Editing a nanobody against an Acinetobacter fimbrial protein

The target is a type 1 fimbrial protein from an unclassified Acinetobacter, possibly just one domain of it.

Target sequence: MAQNIAFKGIHLSPISATDLDESDKTLLINKATGASVKHPVFIQISTPGGWNIVDLSAPWDTQARSIVYGTSNVARVGFRVSYFSKTGIVDAQDATARVNYTLHYN

The binder is a 118-residue nanobody with the starting sequence: QVQLVESGGGLVQAGGSLRLSCAASRSIDNIVLMGWYRQAPGKQRELVAQIFMYGETDYADSVKGRFTIARDNAKNTAYLQMNSLKPEDTAVYYCNAIIERREPQHLWGQGTQVTVSS

In silico complex, binder last:
């Protein structure tokens, strides 16, 4: 007998180890050519209200999750993307980061 | 404690319009989803419309093109404009909100009767 399968959310993960900061796995490294060497900006992902910061090294069962909403035909999941500065100084710079996602069902 | 304050229901003739309002009782900055469900006698509660904090909207197929949801994040208020009302829209309309915390918190209004006469 078939089980009902329900979409549970999205797991975020790095595309490679070099996309994450070595010491803080909530930070994506700015891969833009124009990134500042002295004061690089990082990209950080959270739940939509900013309340829960996503640890990109965490497995599905412990990673912060955004709510799933929508209709019977369409599921939606949102994230907030923010800049982060370790130094407190933000130089003019381009910012580019990448992340992998996986759909999770029950 | 945060409560949802609903208004705008009533009796209207078919083809008419009503506007529902739903306001959070306190100013809070993390209501990620607001919307309305409705329940007619003998039926299950169904989603009517919802709006995400960044403006994305969803509508039940039965109300698309007739109902419009909007929100004013500064006032923590959502509005449902209901046009071209039909007798089958008769129901109790419940405001719903999801507040982002460590765990999501779901809030419901007490319900507003909408009655559409032929």
């Amino acid at each position: 007998m078939a089980q009902n399968i329900a979409f549970k959310g999205i797991h975020l993960s790095p595309i490679s180890a070099t996309d994450l900061d070595e010491s803080d796995k909530t930070l994506l490294i700015n891969k833009a050519t124009g990134a500042s060497v002295k004061h690089p900006v990082f990209i950080q992902i959270s739940t939509p209200g900013g309340w829960n910061i996503v640890d990109l090294s965490a497995p599905w069962d412990t990673q912060a999750r955004s709510i799933v909403y929508g209709t019977s035909n369409v599921a939606r999941v949102g994230f907030r993307v923010s800049y982060f500065s370790k130094t407190g100084i933000v130089d003019a710079q381009d910012a580019t980061a990448r992340v992998n996602y996986t759909l999770h069902y029950n | 404690q945060v409560q949802l304050v609903e208004s705008g229901g009533g009796l209207v003739q078919a083809g008419g319009s009503l506007r529902l309002s739903c306001a959070a009782s306190r100013s809070i900055d993390n209501i990620v989803l607001m919307g309305w469900y409705r329940q007619a006698p003998g039926k299950q509660r169904e989603l009517v419309a919802q709006i995400f904090m960044y403006g994305e909207t969803d509508y039940a197929d039965s109300v698309k093109g007739r109902f419009t949801i909007a929100r004013d994040n500064a006032k923590n208020t959502a509005y449902l404009q209901m046009n071209s009302l039909k007798p089958e829209d008769t129901a109790v309309y419940y405001c719903n909100a999801i507040i982002e915390r460590r765990e999501p918190q779901h809030l419901w209004g007490q319900g507003t009767q909408v009655t559409v006469s032929s």

The site consists mainly of target loops, spanning Thr47 to Asn52 and Ile67 to Gly78, plus Arg80 on a strand. Numbering is sequential along each chain, not by an antibody scheme. All structures and outcomes come from comparing computer predictions, not from measurements. Each step edits the running best, initially the starting design.

1. Problem: Nanobody Ile98 in CDR3 packs against target Ile67, while Arg102 grazes target Trp51 and Asn52. What do I98V and R102Q do? Solution: The pair is predicted to be neutral and is not kept. Val98 still reaches Ile67, Gln102 stays peripheral, and nanobody Arg101 gains contact with Trp51. A slightly smaller hydrophobic side chain seems sufficient at 98.

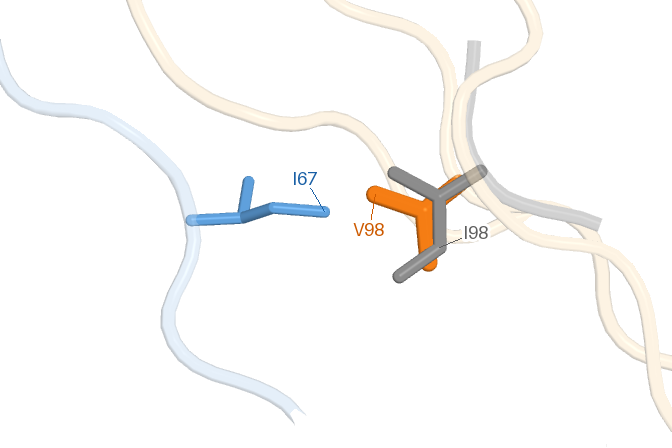
I98V beside target Ile67, with the old side chain gray, the new one orange and target residues blue. Only one of the repeated predictions is pictured each time, with dashes for its possible hydrogen bonds; a bond that most other predictions lack is treated as absent in the text.

2. Problem: In CDR2, Asp58 lies against target Gly70, Thr71 and Arg76, forming a salt bridge with the arginine; Tyr59 brushes Thr71. How do D58E and Y59E fare? Solution: Computed binding goes down, so the running best stands. Glu58 keeps the salt bridge but loses Gly70, and Glu59 remains marginal. The longer acid may fit less snugly, though either edit could be responsible.

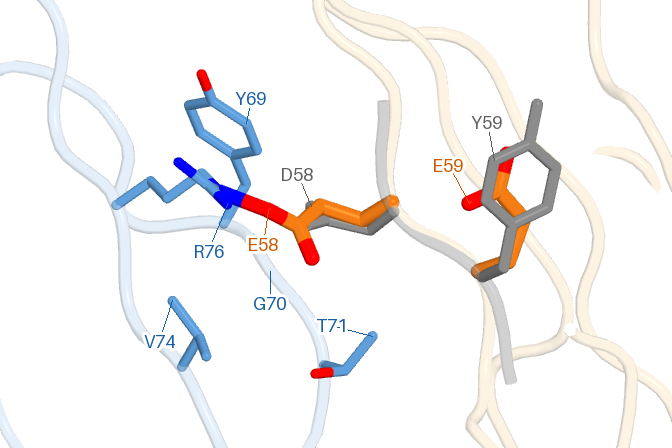
D58E and Y59E near target Gly70, Thr71 and Arg76.

3. Problem: CDR2's Tyr54 hydrogen-bonds to target Arg80 and the backbone of target Pro48; nanobody Arg102 is peripheral. What follows from Y54K and R102K? Solution: The variant comes out far behind in the prediction, with no reliable binding pose, and is dropped. Lysine at 54 removes the phenol and may repel Arg80, but R102K could also contribute.

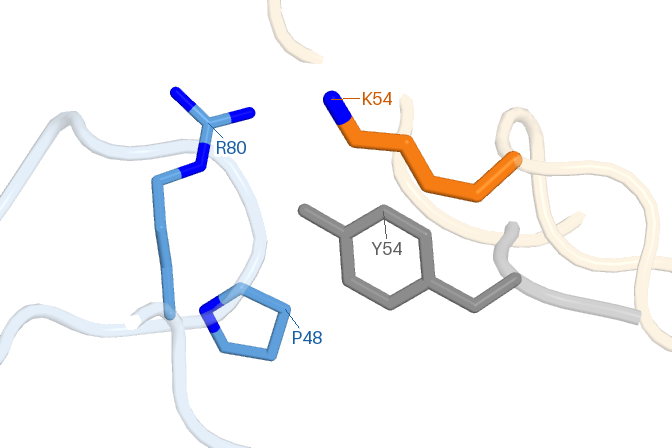
Y54K with target Pro48 and Arg80.

4. Problem: Leu33 in CDR1 rests on target Ile67 and Tyr69, and nanobody Ile98 also meets Ile67. What about L33F with I98Q? Solution: Computed binding falls sharply, and the pair is discarded. The model cannot place the nanobody confidently. A bulky ring could crowd this hydrophobic patch, and a polar amide may suit it poorly.

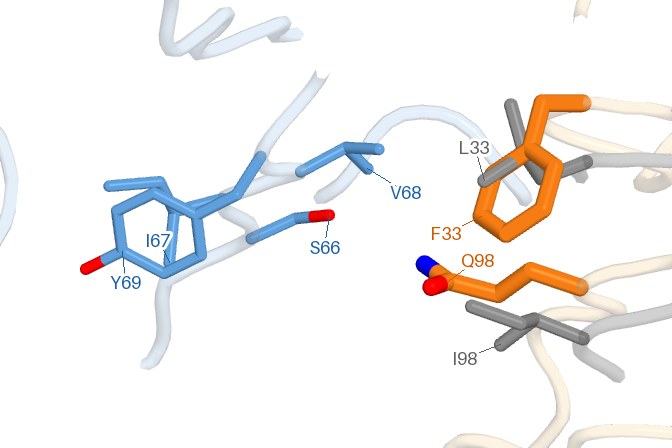
L33F and I98Q near target Ile67 and Tyr69.

5. Problem: CDR2's Thr57 skims target Arg76, the salt-bridge partner of nanobody Asp58. What is the effect of T57V and D58N? Solution: The prediction is essentially unchanged, as is the running best. Val57 has no consistent contact. Asn58 packs against Gly70 and Arg76 and hydrogen-bonds to the latter, while nanobody Gln50 gains target Tyr69. A charge at 58 appears dispensable.

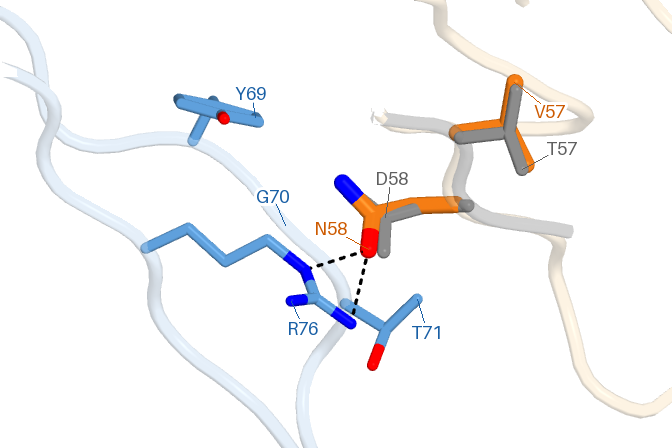
T57V and D58N near target Gly70 and Arg76.

6. Problem: Met53 in CDR2 lies against target Pro48 and Gly49, with nanobody Arg102 at the interface's edge. How do M53Y and R102K perform? Solution: They are predicted to be strongly deleterious and are set aside. No dependable pose emerges. A rigid ring may be too bulky beside this target loop, although R102K is again present.

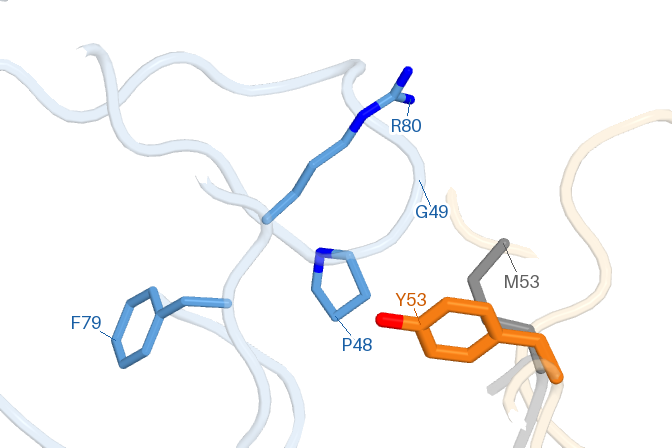
M53Y beside target Pro48 and Gly49.

7. Problem: Nanobody Met53 contacts target Pro48 and Gly49, and Asp58 contacts target Gly70, Thr71 and Arg76. What happens with M53L and D58P? Solution: Computed binding goes up, making this the running best. Leu53 only grazes its partners. Pro58 gives up the salt bridge and packs against Tyr69, Gly70 and Arg76. Nanobody framework residue Leu47 now meets target Thr71, and Arg101 meets target Trp51. Proline's compact ring may fit this surface well, but neither edit is tested alone.

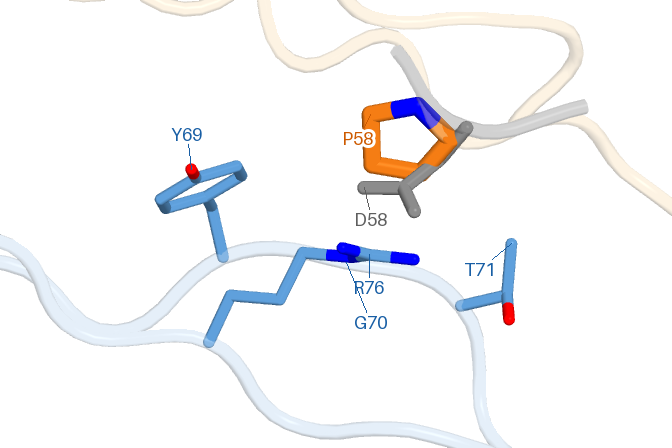
D58P with target Tyr69, Gly70, Thr71 and Arg76.

8. Problem: In the running best, CDR1's Val32 touches target Pro48, and Arg102 skirts target Trp51 and Asn52. Where do V32L and R102Q lead? Solution: The design comes out far behind in the prediction and is not kept. Leu32 reaches both Pro48 and target Ile67, while Gln102 stays marginal, so the contacts do not explain the drop. R102Q was tolerated in step 1, which points tentatively to Leu32.

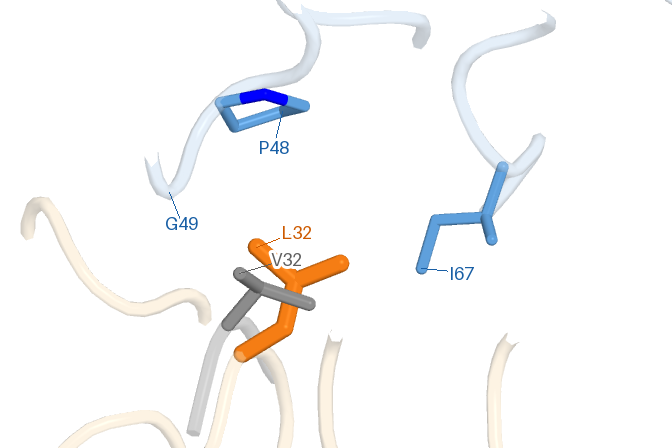
V32L near target Pro48, Gly49 and Ile67.

9. Problem: CDR2's Glu56 forms a salt bridge with target Arg76. CDR3's Glu100 nestles against the target's Thr47 to Trp51 loop, hydrogen-bonding to Thr47 and the backbone of Gly49, Gly50 and Trp51. What do E56R and E100T do? Solution: Computed binding drops steeply, without a trustworthy pose, and neither edit stays. Arg56 would face a like charge, and threonine is probably too short to replace glutamate in the loop.

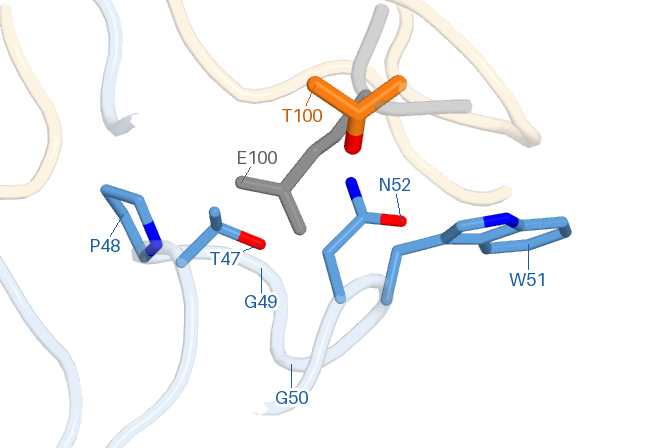
E100T, overlaid on the earlier design's pose, with target Thr47 through Asn52.

10. Problem: Nanobody Leu53 brushes target Pro48 and Gly49, in the loop that Glu100 engages. What comes of L53K and E100M? Solution: The pair is predicted to be highly deleterious and is rejected. The complex has no convincing pose. Methionine has roughly glutamate's reach but no carboxylate to accept backbone hydrogen bonds, a likely cost; the share of Lys53 is unknown.

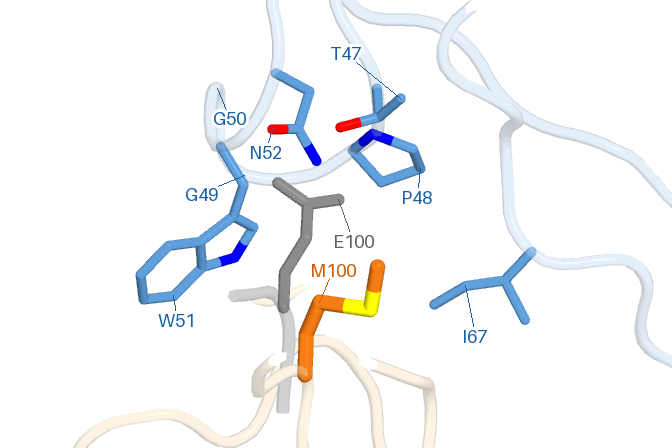
E100M beside target Thr47 through Asn52.

11. Problem: Nanobody Glu56 pairs with target Arg76, and Glu100 bonds to the target's Thr47 to Trp51 loop. How do E56V and E100Q compare? Solution: They come out behind in the prediction, and the running best holds. Val56 packs against target Tyr69 and Arg76 without a salt bridge, and Gln100 merely touches Thr47. Nanobody Tyr54 trades its bonds to Pro48 and Arg80 for the Gly49 backbone. Even a similarly sized amide seems a poor substitute for the carboxylate, though Val56 may share the cost.

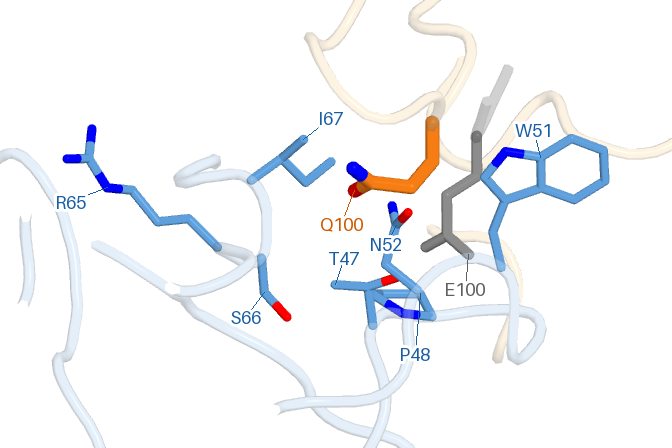
E100Q near target Thr47, Pro48 and Trp51.

12. Problem: CDR1's Asn30 lightly touches target Gly49 and Trp51, whose backbones bond to nanobody Glu100. What results from N30D and E100K? Solution: Computed binding goes far down, and both edits are dropped. The pose is uncertain. Lysine's positive group donates hydrogen bonds where the backbone NH groups probably need an acceptor; Asp30 cannot be judged separately.

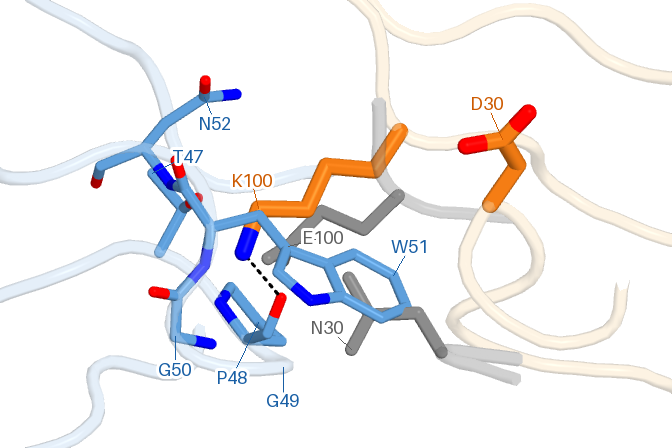
N30D and E100K with target Thr47 through Asn52.

13. Problem: Nanobody Tyr54 bonds to target Pro48 and Arg80, while Pro58 sits against target Tyr69, Gly70 and Arg76. What about Y54N with P58D? Solution: The prediction puts this variant far behind, with no reliable pose, and it is discarded. Asparagine likely lacks tyrosine's reach, and restoring Asp58 may undo part of the gain from step 7.

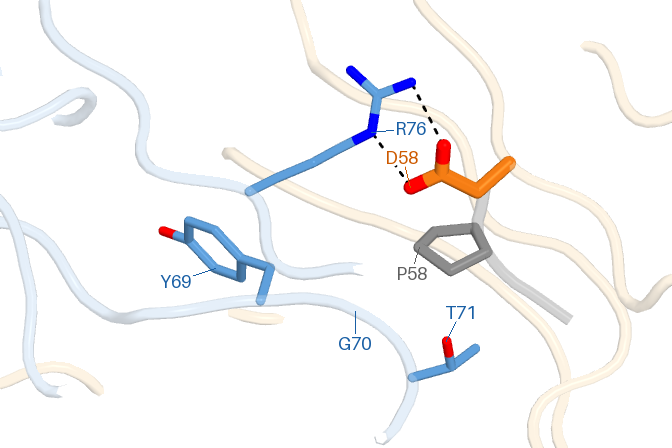
P58D near target Tyr69, Gly70 and Arg76.

14. Problem: CDR2's Gln50 hydrogen-bonds to the backbone of target Gly70, and Tyr54 to target Pro48 and Arg80. How do Q50D and Y54F fare? Solution: The edits are predicted to be severely deleterious and are not kept. No pose is well supported. Phenylalanine lacks the bonding hydroxyl, and the shorter aspartate may miss Gly70; either loss could matter.

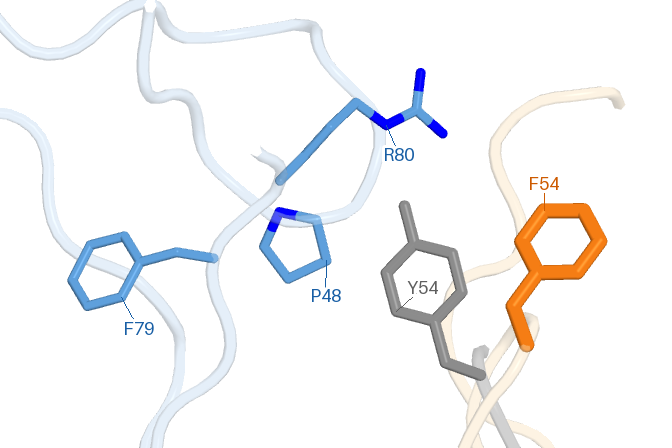
Y54F with target Pro48, Phe79 and Arg80.

15. Problem: Nanobody Glu56 makes a salt bridge with target Arg76, and Tyr59 grazes target Thr71. What follows from E56D and Y59K? Solution: The pair comes out ahead in the prediction and becomes the running best. Asp56 retains the Arg76 contacts and adds packing and a hydrogen bond with target Tyr69. Lys59 stays peripheral. The shorter acid may be better placed to engage both partners, although Lys59 could also help.

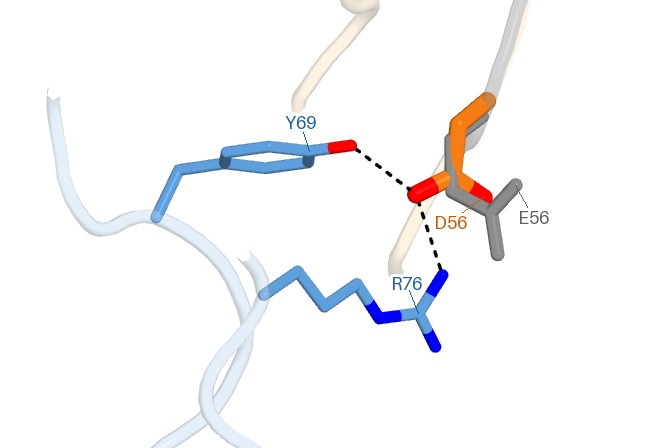
E56D with target Tyr69 and Arg76.

16. Problem: Nanobody Pro58 rests on target Tyr69, Gly70 and Arg76, and Arg102 brushes target Trp51 and Asn52. What do P58D and R102K do here? Solution: Computed binding falls a long way, so the running best stands. Asp58 regains its salt bridge but loses Tyr69, and Lys102 stays marginal. Nanobody Leu33, Leu47 and Asp56 lose packing with target Ile67, Thr71 and Arg76 respectively, while Val32 gains Ile67. The salt bridge may not repay this shift, but R102K remains a possible cause.

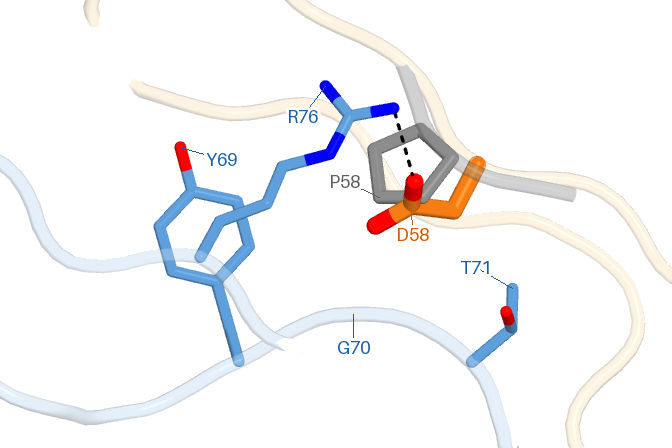
P58D beside target Gly70, Thr71 and Arg76.

17. Problem: Nanobody Leu33 covers target Ile67 and Tyr69; Tyr54 packs against target Pro48 and bonds to its backbone and to Arg80. What is the effect of L33P and Y54S? Solution: A large predicted loss rules the pair out, and the pose is unresolved. Proline may distort the backbone and cover less of the patch, while serine's hydroxyl probably falls short of tyrosine's partners.

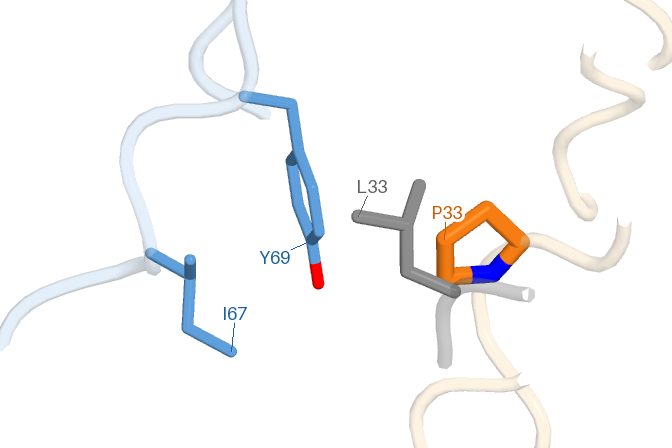
L33P near target Ile67 and Tyr69.

18. Problem: CDR2's Phe52 contacts target Pro48 and Tyr69. CDR3's Arg101 lies on target Trp51, its backbone bonding to target Asn52. How do F52W and R101T perform? Solution: They come out far behind in the prediction and are dropped. Trp52 adds target Gly78, while Thr101 keeps the backbone bond but loses Trp51. Nanobody Asn30 picks up Trp51, and Tyr54 stops packing against Pro48. The larger ring may displace its neighbors, or the arginine's packing may be missed.

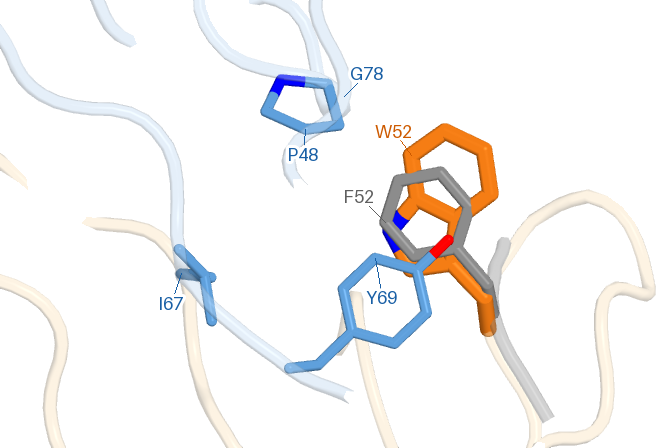
F52W with target Pro48, Ile67, Tyr69 and Gly78.

19. Problem: Nanobody Glu100 bonds to the target's Thr47 to Trp51 loop, and Arg101 contacts target Trp51 and Asn52. What happens with E100K and R101K? Solution: Computed binding goes down sharply, no credible pose appears, and the edits are rejected. As in step 12, the charge reversal at 100 is the likelier cause, though Lys101 is not tested alone.

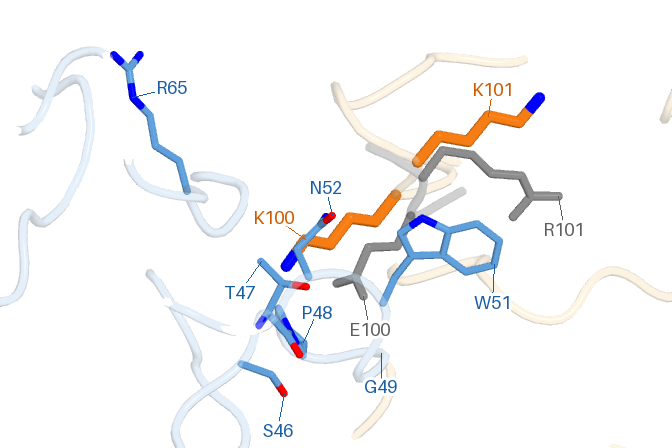
E100K and R101K, overlaid on the earlier design's pose, near target Thr47, Trp51 and Asn52.

The best design overall comes from step 15 and carries M53L, E56D, D58P and Y59K. It comes out ahead of the start in the prediction, with a confidently modelled interface.

Final sequence: QVQLVESGGGLVQAGGSLRLSCAASRSIDNIVLMGWYRQAPGKQRELVAQIFLYGDTPKADSVKGRFTIARDNAKNTAYLQMNSLKPEDTAVYYCNAIIERREPQHLWGQGTQVTVSS

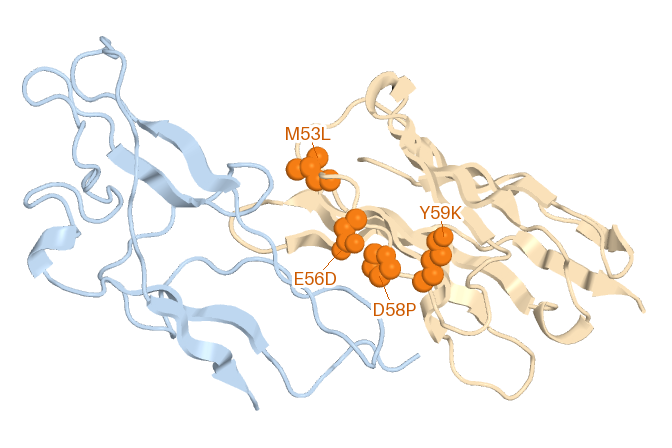
The final complex, with the target pale blue, the nanobody pale orange and side chains that differ from the start as orange spheres.

What does this target want? Since every step pairs two edits, preferences at single positions are inferences. The predictions favor nanobody Glu100 as a hydrogen-bond acceptor for the target's Thr47 to Trp51 loop, and Tyr54 reaching target Pro48 and Arg80. Every variant replacing either comes out behind. They also favor a short acid at 56 against target Tyr69 and Arg76, and a compact proline at 58, where close fit seems more useful than a salt bridge.

Around target Pro48, Ile67 and Tyr69, the predictions favor moderately sized hydrophobic side chains on the nanobody: Val32, Leu33, Phe52, Leu53, and isoleucine or valine at 98. Nanobody Gln50 and Arg101 are worth retaining for their contacts with target Gly70 and with Trp51 and Asn52, respectively. The predictions argue against added bulk at 32, 33, 52 or 53, a polar residue at 98, and positive charge at 54, 56 or 100. Lys102 also warrants caution, as it appears only in variants with much lower computed binding.